Computed binder rounds against a DUF3307 domain-containing protein

The target was a DUF3307 domain-containing protein from Cytophagales, a group of bacteria; the sequence used may be only one domain of it. The binder was a nanobody, numbered sequentially along its chain. Every structure and outcome below is a model's estimate of the interface, not a laboratory measurement, and whether any of these designs really binds is unknown.

Target sequence: MLQILLHLIGDYLLQNDWMAARKTELSREGWLACTVHSILYTLPFKFFFSLETCAIILVTHFLIDKFQLALYWIRLINWRKHSTNYGFSEKKPEWVAMWLFVIIDNSFHLIINYAAIVNFK

Starting binder: EVQLVESGGGVVQPGGSLRLSCVASRITDPPPNMAWYRQTPGNQRDWLATIKFPGFRYYADSVKGRFTVSRDNAKNTVYLQMNSLRPEDTALYYCRDNYYDYWGQGTLVTVSS

Backbone model:
């Protein structure tokens, strides 16, 4: 329960439009935006969990956000290597795809955070 | 290799509108992340707008409310609708594949009386 609240603080309350827009770019600004976001995301966890747990949360959050793991997962689970709708059905409305992406992306973060907490305190 | 070609630039009066297009070719799937930048002589390229899969849109404060980014994945095309144009919007406009880091050649927009 606590890790879910901390995730919501880090990913939604401590992320601005600049971080959200630029973090995926392969540029100095993109690396900076992703680094800043990942540090701010991890700060709420620091007050409750070990340094090992926080390091895993920081690194995995950075990698998932930077390289957009959800794109690869959506293509894999739908068996659509090639698609005009990023692995979703071509008829799936944009607003539905956006909500599903949010849920999928958050699920990866929550599962990994939970595994880190259970294994390292 | 993906190729990006911008078009739709031209000369327009202040307060006018233009729609820029960016066509991606030599690809099998629409690029997941595309962005628009502009550059004036002697300056670095300024970020304007980004569209991320599956439909998230972001804008720089300088263009928010005036510019709209969109795409048509059937045509592998990303658009920048520019409204309420000002002389300071005069620049060379680029599209970029932010996921694989490819750039187009640019299309010139001139806003003058």
């Amino acid at each position: 329960m606590l890790q879910i609240l901390l995730h919501l603080i880090g990913d939604y309350l401590l992320q601005n439009d600049w971080m959200a827009a630029r973090k995926t770019e392969l540029s100095r600004e993109g690396w900076l935006a992703c680094t800043v976001h990942s540090i701010l995301y991890t700060l709420p966890f620091k007050f409750f969990f070990s340094l090992e747990t926080c390091a895993i949360i920081l690194v995995t959050h950075f990698l998932i956000d930077k390289f957009q793991l959800a794109l690869y997962w959506i293509r894999l689970i739908n068996w659509r290597k090639h698609s005009t709708n990023y692995g979703f059905s071509e008829k799936k409305p944009e607003w539905v795809a956006m909500w599903l992406f949010v849920i999928i992306d958050n699920s990866f973060h929550l599962i990994i955070n939970y595994a880190a907490i259970v294994n390292f305190k | 290799e993906v190729q990006l070609v911008e078009s739709g630039g031209g000369v327009v009066q202040p307060g006018g509108s233009l729609r820029l297009s960016c066509v991606a070719s030599r690809i099998t799937d629409p690029p997941p992340n595309m962005a628009w930048y502009r550059q004036t002589p002697g300056n670095q390229r300024d970020w304007l707008a980004t569209i991320k899969f599956p439909g998230f849109r972001y804008y720089a404060d300088s263009v928010k409310g005036r510019f709209t980014v969109s795409r048509d994945n059937a045509k592998n095309t990303v658009y920048l609708q520019m409204n309420s144009l000002r002389p300071e919007d005069t620049a060379l406009y680029y599209c970029r594949d932010n996921y694989y880091d490819y750039w187009g050649q640019g299309t010139l927009v001139t806003v003058s009386s």

The site on the target combined a greasy helical surface (Phe67, Leu71, Ala97, Met98, Phe101, Val102) with charged residues around it (Asp17, Arg22, Glu25, Arg75, Glu94) and a loop running from Lys81 to Phe88. In the starting pose, the binder's CDR2 lay over the greasy patch, with Arg57 in a salt bridge to target Glu94. CDR1 met the loop near His82 and Tyr86, and CDR3 reached Glu25 and Tyr72. Each round changed the current lead, and its replacements were kept only if they were predicted to improve it.

Round 1 tried P32M in CDR1 with R57H in CDR2. Carrying P32M/R57H, the binder was probably far weaker than the current lead, which stayed in place. Pro32 had packed on target Leu71, and Arg57 had paired with Glu94. The model gave no settled pose for the variant, so the new contacts could not be read. Histidine is usually a weaker positive partner than arginine, which may have mattered.

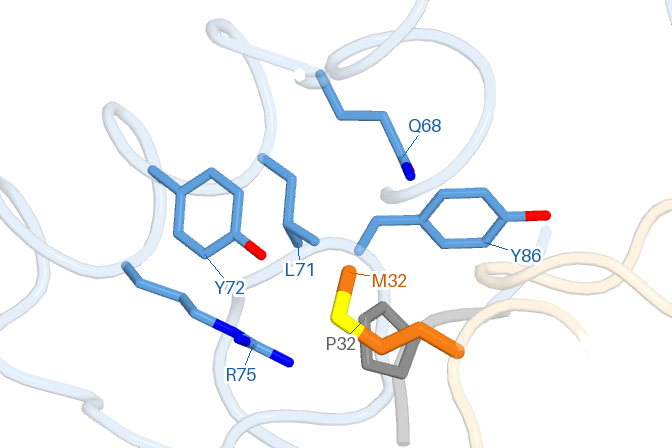
P32M beside target residues Gln68, Leu71, Tyr72, Arg75 and Tyr86, with the old side chain gray, the new one orange and the target blue. Only one of the repeated predictions is pictured each time, with dashes for its possible hydrogen bonds; the discussion ignores those that don't recur across predictions.

Round 2 tried P31S in CDR1 with F53Y in CDR2. Against the current lead, P31S/F53Y likely lost on binding by a wide margin, and neither was kept. Pro31 had hydrogen-bonded to Tyr86 through its backbone, while Phe53 had packed among Gln68, Leu71, Tyr86 and Phe101. No trustworthy placement emerged. Tyrosine's added hydroxyl may have suited that greasy pocket poorly.

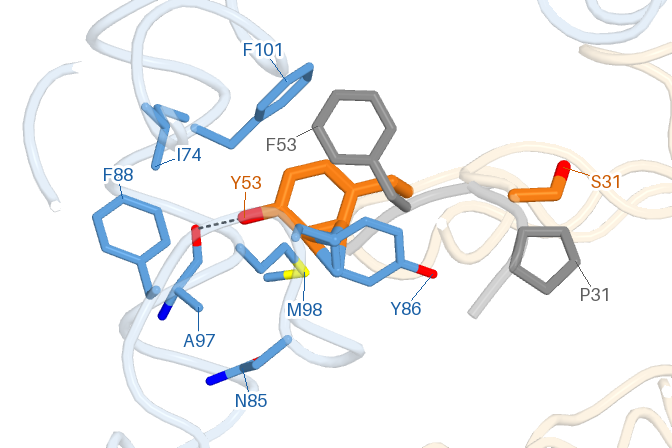
F53Y and P31S near target residues Ile74, Asn85, Tyr86, Phe88, Ala97, Met98 and Phe101.

Round 3 tried F53H with G55R, both in CDR2. From what the model says, F53H/G55R likely diminished binding greatly, and the lead was unchanged. Phe53 had filled the greasy pocket, and Gly55 had only grazed Glu94 and Met98. An arginine at 55 could in principle have answered Glu94's charge, but the model did not commit to a pose. Histidine is more polar than phenylalanine, a possible cost beside Leu71 and Phe101.

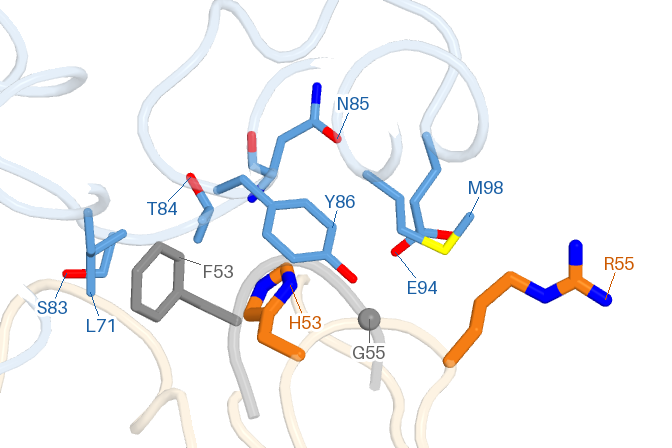
F53H and G55R near target residues Leu71, Ser83, Thr84, Asn85, Tyr86, Glu94 and Met98.

Round 4 tried P32Y with R57I. Carrying P32Y/R57I, the binder was probably much weaker than the current lead, which was retained. Pro32's packing on Leu71 and Arg57's salt bridge to Glu94 were again the contacts at stake, and the docking was again unresolved. Isoleucine carries no charge, so it could not have replaced the salt bridge.

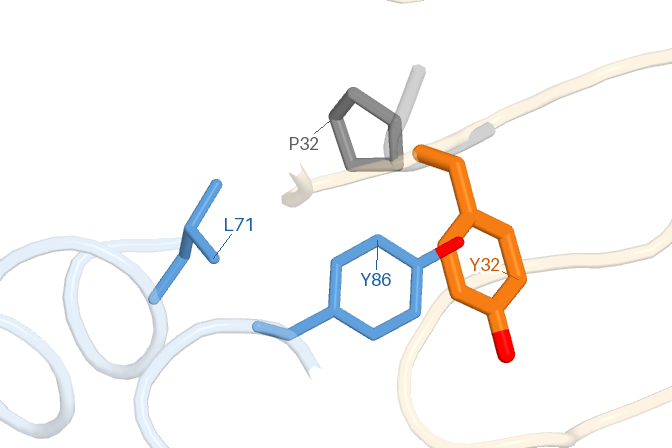
P32Y laid onto the earlier design's pose, near target residues Leu71 and Tyr86.

Round 5 tried F53A in CDR2 with Y99R in CDR3. Against the current lead, F53A/Y99R likely won on binding, and the pair was carried forward. Ala53 kept packing on Leu71 and Tyr86, and its backbone hydrogen-bonded to Gln68. Arg99 gave up Tyr99's hydrogen bond to Tyr72 and came only loosely near Leu26, whose backbone now accepted attention from the binder's Arg96 through a new hydrogen bond. Pro32, Asn33 and Lys64 each lost a contact, so the contact list does not explain the gain.

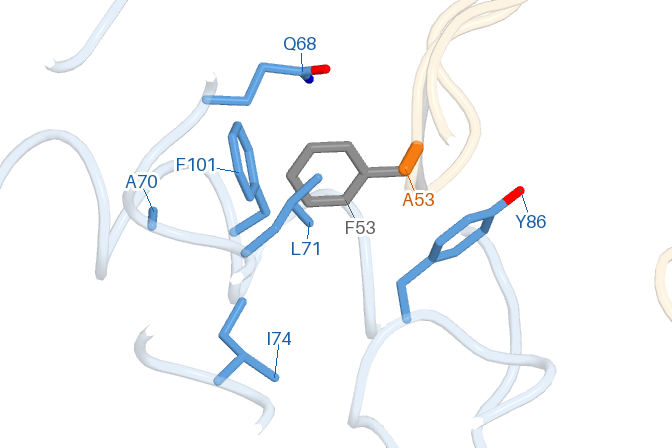
F53A near target residues Gln68, Ala70, Leu71, Ile74, Tyr86 and Phe101.

Round 6 tried P54F with G55V, neighbors in CDR2. From what the model says, P54F/G55V likely diminished binding greatly, and the lead stood. Pro54 had packed on Ala97, Met98 and Phe101, with Gly55 lightly touching the same helix. The variant had no dependable pose. Both new side chains are larger, so crowding against the helix is a plausible cause.

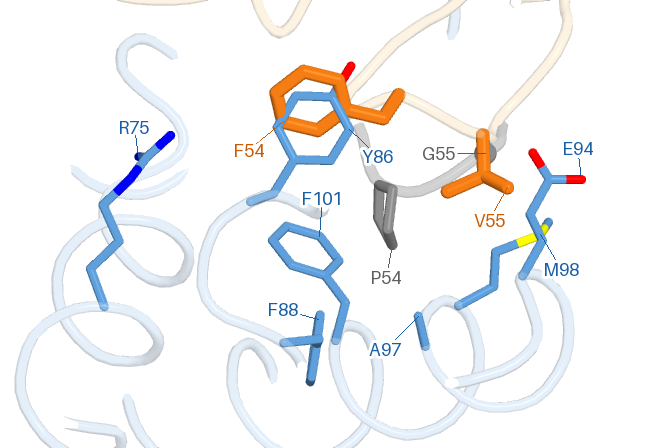
P54F and G55V laid onto the earlier design's pose, near target residues Arg75, Tyr86, Phe88, Glu94, Ala97, Met98 and Phe101.

Round 7 tried Y58R in CDR2 with R96I in CDR3. Carrying Y58R/R96I, the binder was probably far weaker than the current lead, and both replacements were dropped. Tyr58 had packed on Ala20 and Ala21; Arg96 had held Glu25 in a salt bridge and hydrogen-bonded to the backbone of Leu26. The model was unsure where the variant sat, but isoleucine could not have kept the charge pairing.

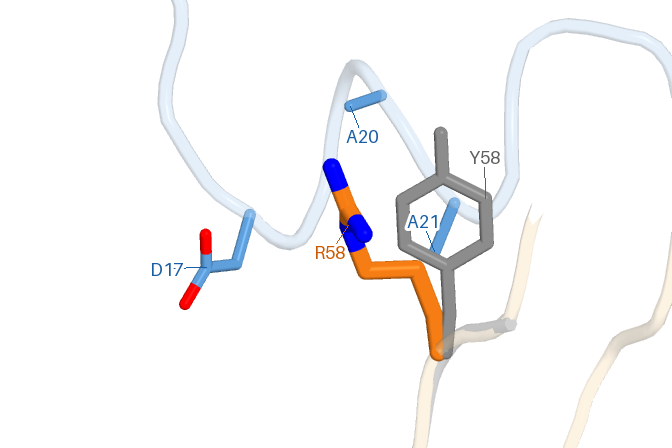
Y58R laid onto the earlier design's pose, near target residues Asp17, Ala20 and Ala21.

Round 8 tried N33H in CDR1 with R57K in CDR2. Against the current lead, N33H/R57K likely lost on binding, and the lead remained. Asn33 had hydrogen-bonded to Thr24; His33 turned to Gln68 instead. Lys57 preserved the salt bridge to Glu94, as its positive charge would allow. Arg99 gained a hydrogen bond to Tyr72, but Pro30 lost its packing on Tyr86 and Ala53 its backbone bond to Gln68, which may account for the drop.

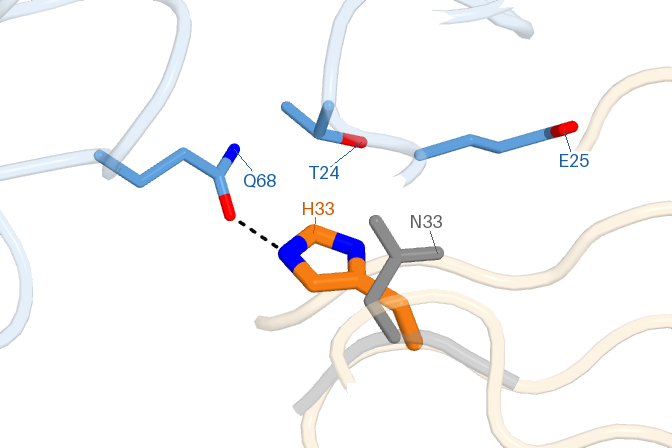
N33H near target residues Thr24, Glu25 and Gln68.

Round 9 tried T50N in CDR2 with Y100A in CDR3. From what the model says, T50N/Y100A likely enhanced binding, and the pair joined the lead. Thr50 had only brushed Ala21 and Glu25, whereas Asn50 hydrogen-bonded to the backbone of Ala21. Position 100 had no steady target contact before or after. The new polar contact at 50 may have helped, although Lys52 lost its hydrogen bond to Thr24.

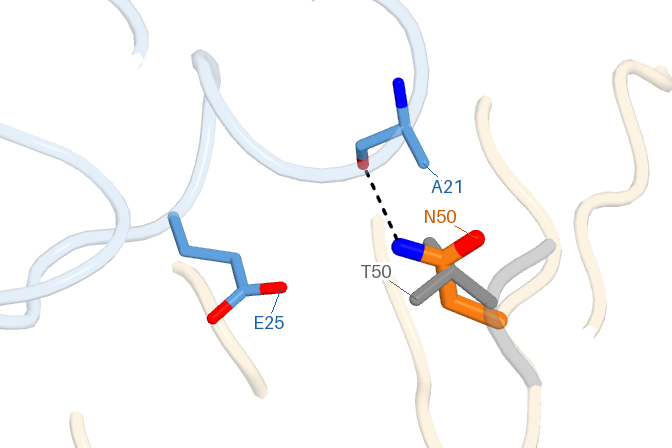
T50N near target residues Ala21 and Glu25.

Round 10 tried P30M in CDR1 with N50R in CDR2. Carrying P30M/N50R, the binder was probably far weaker than the current lead, which did not change. Pro30 had packed on Thr84 and Tyr86; Met30 hardly met Tyr86. Arg50 kept the bond to Ala21's backbone and added a salt bridge to Glu25, but it sat close to the target's Arg22, and that like charge may have offset the gain.

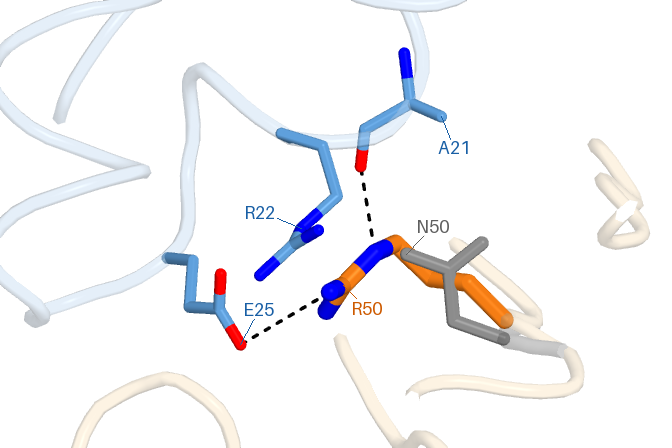
N50R near target residues Ala21, Arg22 and Glu25.

Round 11 tried P31K in CDR1 with P54F in CDR2. Against the current lead, P31K/P54F likely lost on binding by a wide margin, and neither was adopted. Pro31's slight contact with Tyr86 disappeared with lysine. Phe54 held Met98 and Phe101 but lost Phe88 and Ala97, and nearby Lys52, Ala53 and Phe56 each gave up a contact. The bulkier ring may have disturbed CDR2's fit.

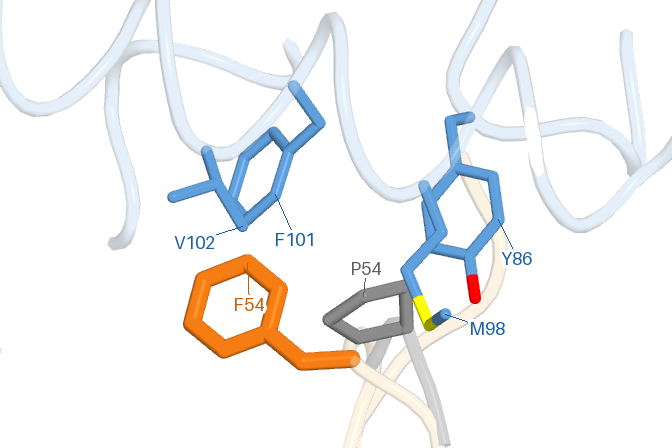
P54F, with the old binder laid onto the new pose, near target residues Tyr86, Met98, Phe101 and Val102.

Round 12 tried D29G in CDR1 with N98L in CDR3. From what the model says, D29G/N98L likely diminished binding, and the lead was kept. Asp29 had formed a salt bridge with Arg75 and hydrogen bonds to His82 and the backbone of Ser83; Gly29, without a side chain to offer, made no steady contact. Leu98 retained Asn98's packing on Glu25 and backbone pairing with Leu26. The clearest loss was therefore at 29, though the two were not tested apart.

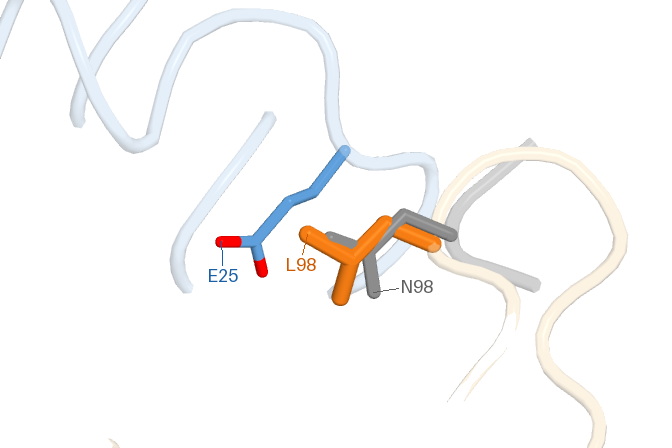
N98L near target residue Glu25.

Round 13 tried A53F with G55Y in CDR2. Carrying A53F/G55Y, the binder was probably far weaker than the current lead, which held. Ala53 had packed on Leu71 and Tyr86 with a backbone bond to Gln68, and Gly55 had skimmed Glu94 and Met98. The variant's pose could not be relied on. Two large aromatic rings so close together may have been too much bulk for this surface.

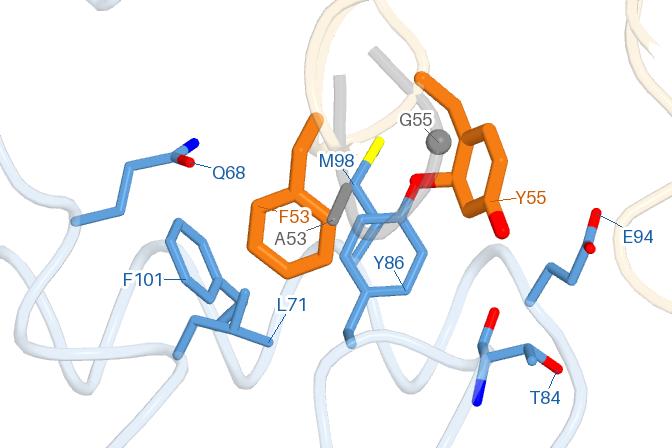
A53F and G55Y near target residues Gln68, Leu71, Thr84, Tyr86, Glu94, Met98 and Phe101.

Round 14 tried F56W with R57G in CDR2. Against the current lead, F56W/R57G likely lost on binding by a wide margin, and the lead was untouched. Phe56 had packed on Met98, Phe101 and Val102, beside Arg57's salt bridge to Glu94. The model reached no firm arrangement, but glycine has no charge with which to hold Glu94.

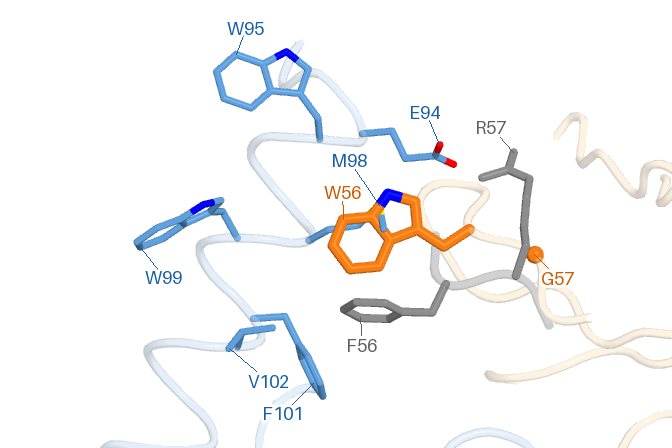
F56W and R57G laid onto the earlier design's pose, near target residues Glu94, Trp95, Met98, Trp99, Phe101 and Val102.

Round 15 tried P32L with N33E in CDR1. From what the model says, P32L/N33E likely enhanced binding, and both became part of the lead. Pro32 had made only passing contact; Leu32 packed on Tyr86, as a greasy side chain can. Glu33 kept the hydrogen bond to Thr24 despite lying near the like-charged Glu25. Elsewhere, the binder's Arg71 gained a salt bridge to Glu94, which may have contributed.

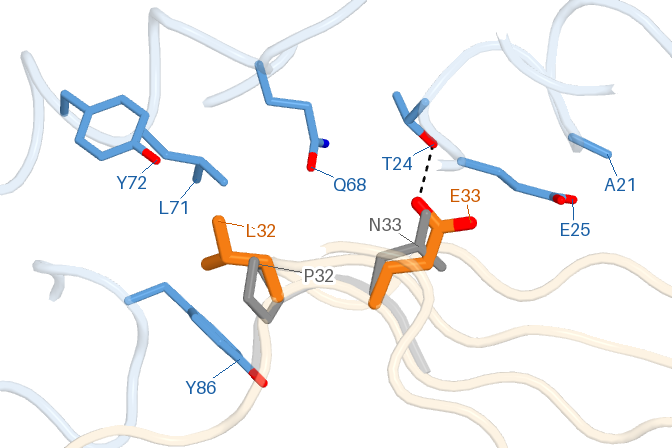
N33E and P32L near target residues Ala21, Thr24, Glu25, Gln68, Leu71, Tyr72 and Tyr86.

Round 16 tried A53F in CDR2 with R99Y in CDR3. Carrying A53F/R99Y, the binder was probably far weaker than the current lead, so Ala53 and Arg99 stayed. Phe53 packed on Gln68, Leu71, Tyr86 and Phe101, more than alanine had reached. Tyr99 kept Thr24 and Gln68 but lost the hydrogen bond to Thr24's backbone, and Asp29 lost its salt bridge to Arg75. That lost charge pairing may have outweighed the added packing.

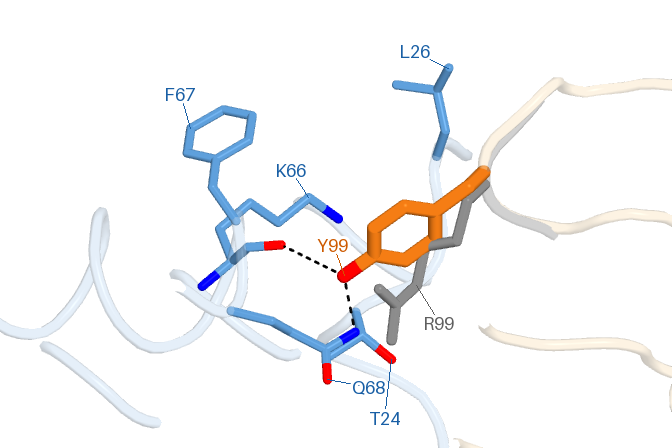
R99Y near target residues Thr24, Leu26, Lys66, Phe67 and Gln68.

The best design overall was the lead from round 15, predicted to be far better than the start. It carried P32L, N33E, T50N, F53A, Y99R and Y100A.

Final binder: EVQLVESGGGVVQPGGSLRLSCVASRITDPPLEMAWYRQTPGNQRDWLANIKAPGFRYYADSVKGRFTVSRDNAKNTVYLQMNSLRPEDTALYYCRDNRADYWGQGTLVTVSS

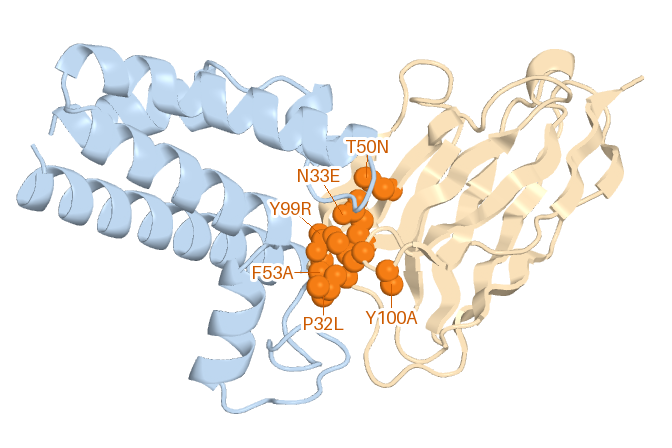
The whole final complex, with the target pale blue, the binder pale orange and the side chains that differ from the start as orange spheres.

Taken together, the predictions favored a binder that lays a compact CDR2 over the target's greasy helix and ties down the charged rim. Pro54 and Phe56 carried the packing on Met98 and Phe101, and larger aromatics there fared badly. Alanine at 53 was favored over phenylalanine, in company with arginine at 99; the two were never separated. Gly55 was best left small, since arginine, valine and tyrosine all came with large predicted losses, each alongside another change. A positive charge at 57 faced Glu94, but lysine's weaker showing, paired with N33H, suggests that charge alone may not suffice. Arg96 answered Glu25, and Asp29 answered Arg75 and His82. At 50, a modest polar side chain such as asparagine looked better than arginine, which came close to Arg22. In CDR1, Pro30 and Pro31 were best kept near Tyr86, while leucine at 32 and glutamate at 33 were favored only as a pair. The things to avoid were bulk in CDR2 and the loss of charges facing Glu94, Glu25 and Arg75. Because every round changed two positions, these remain leanings, not settled rules.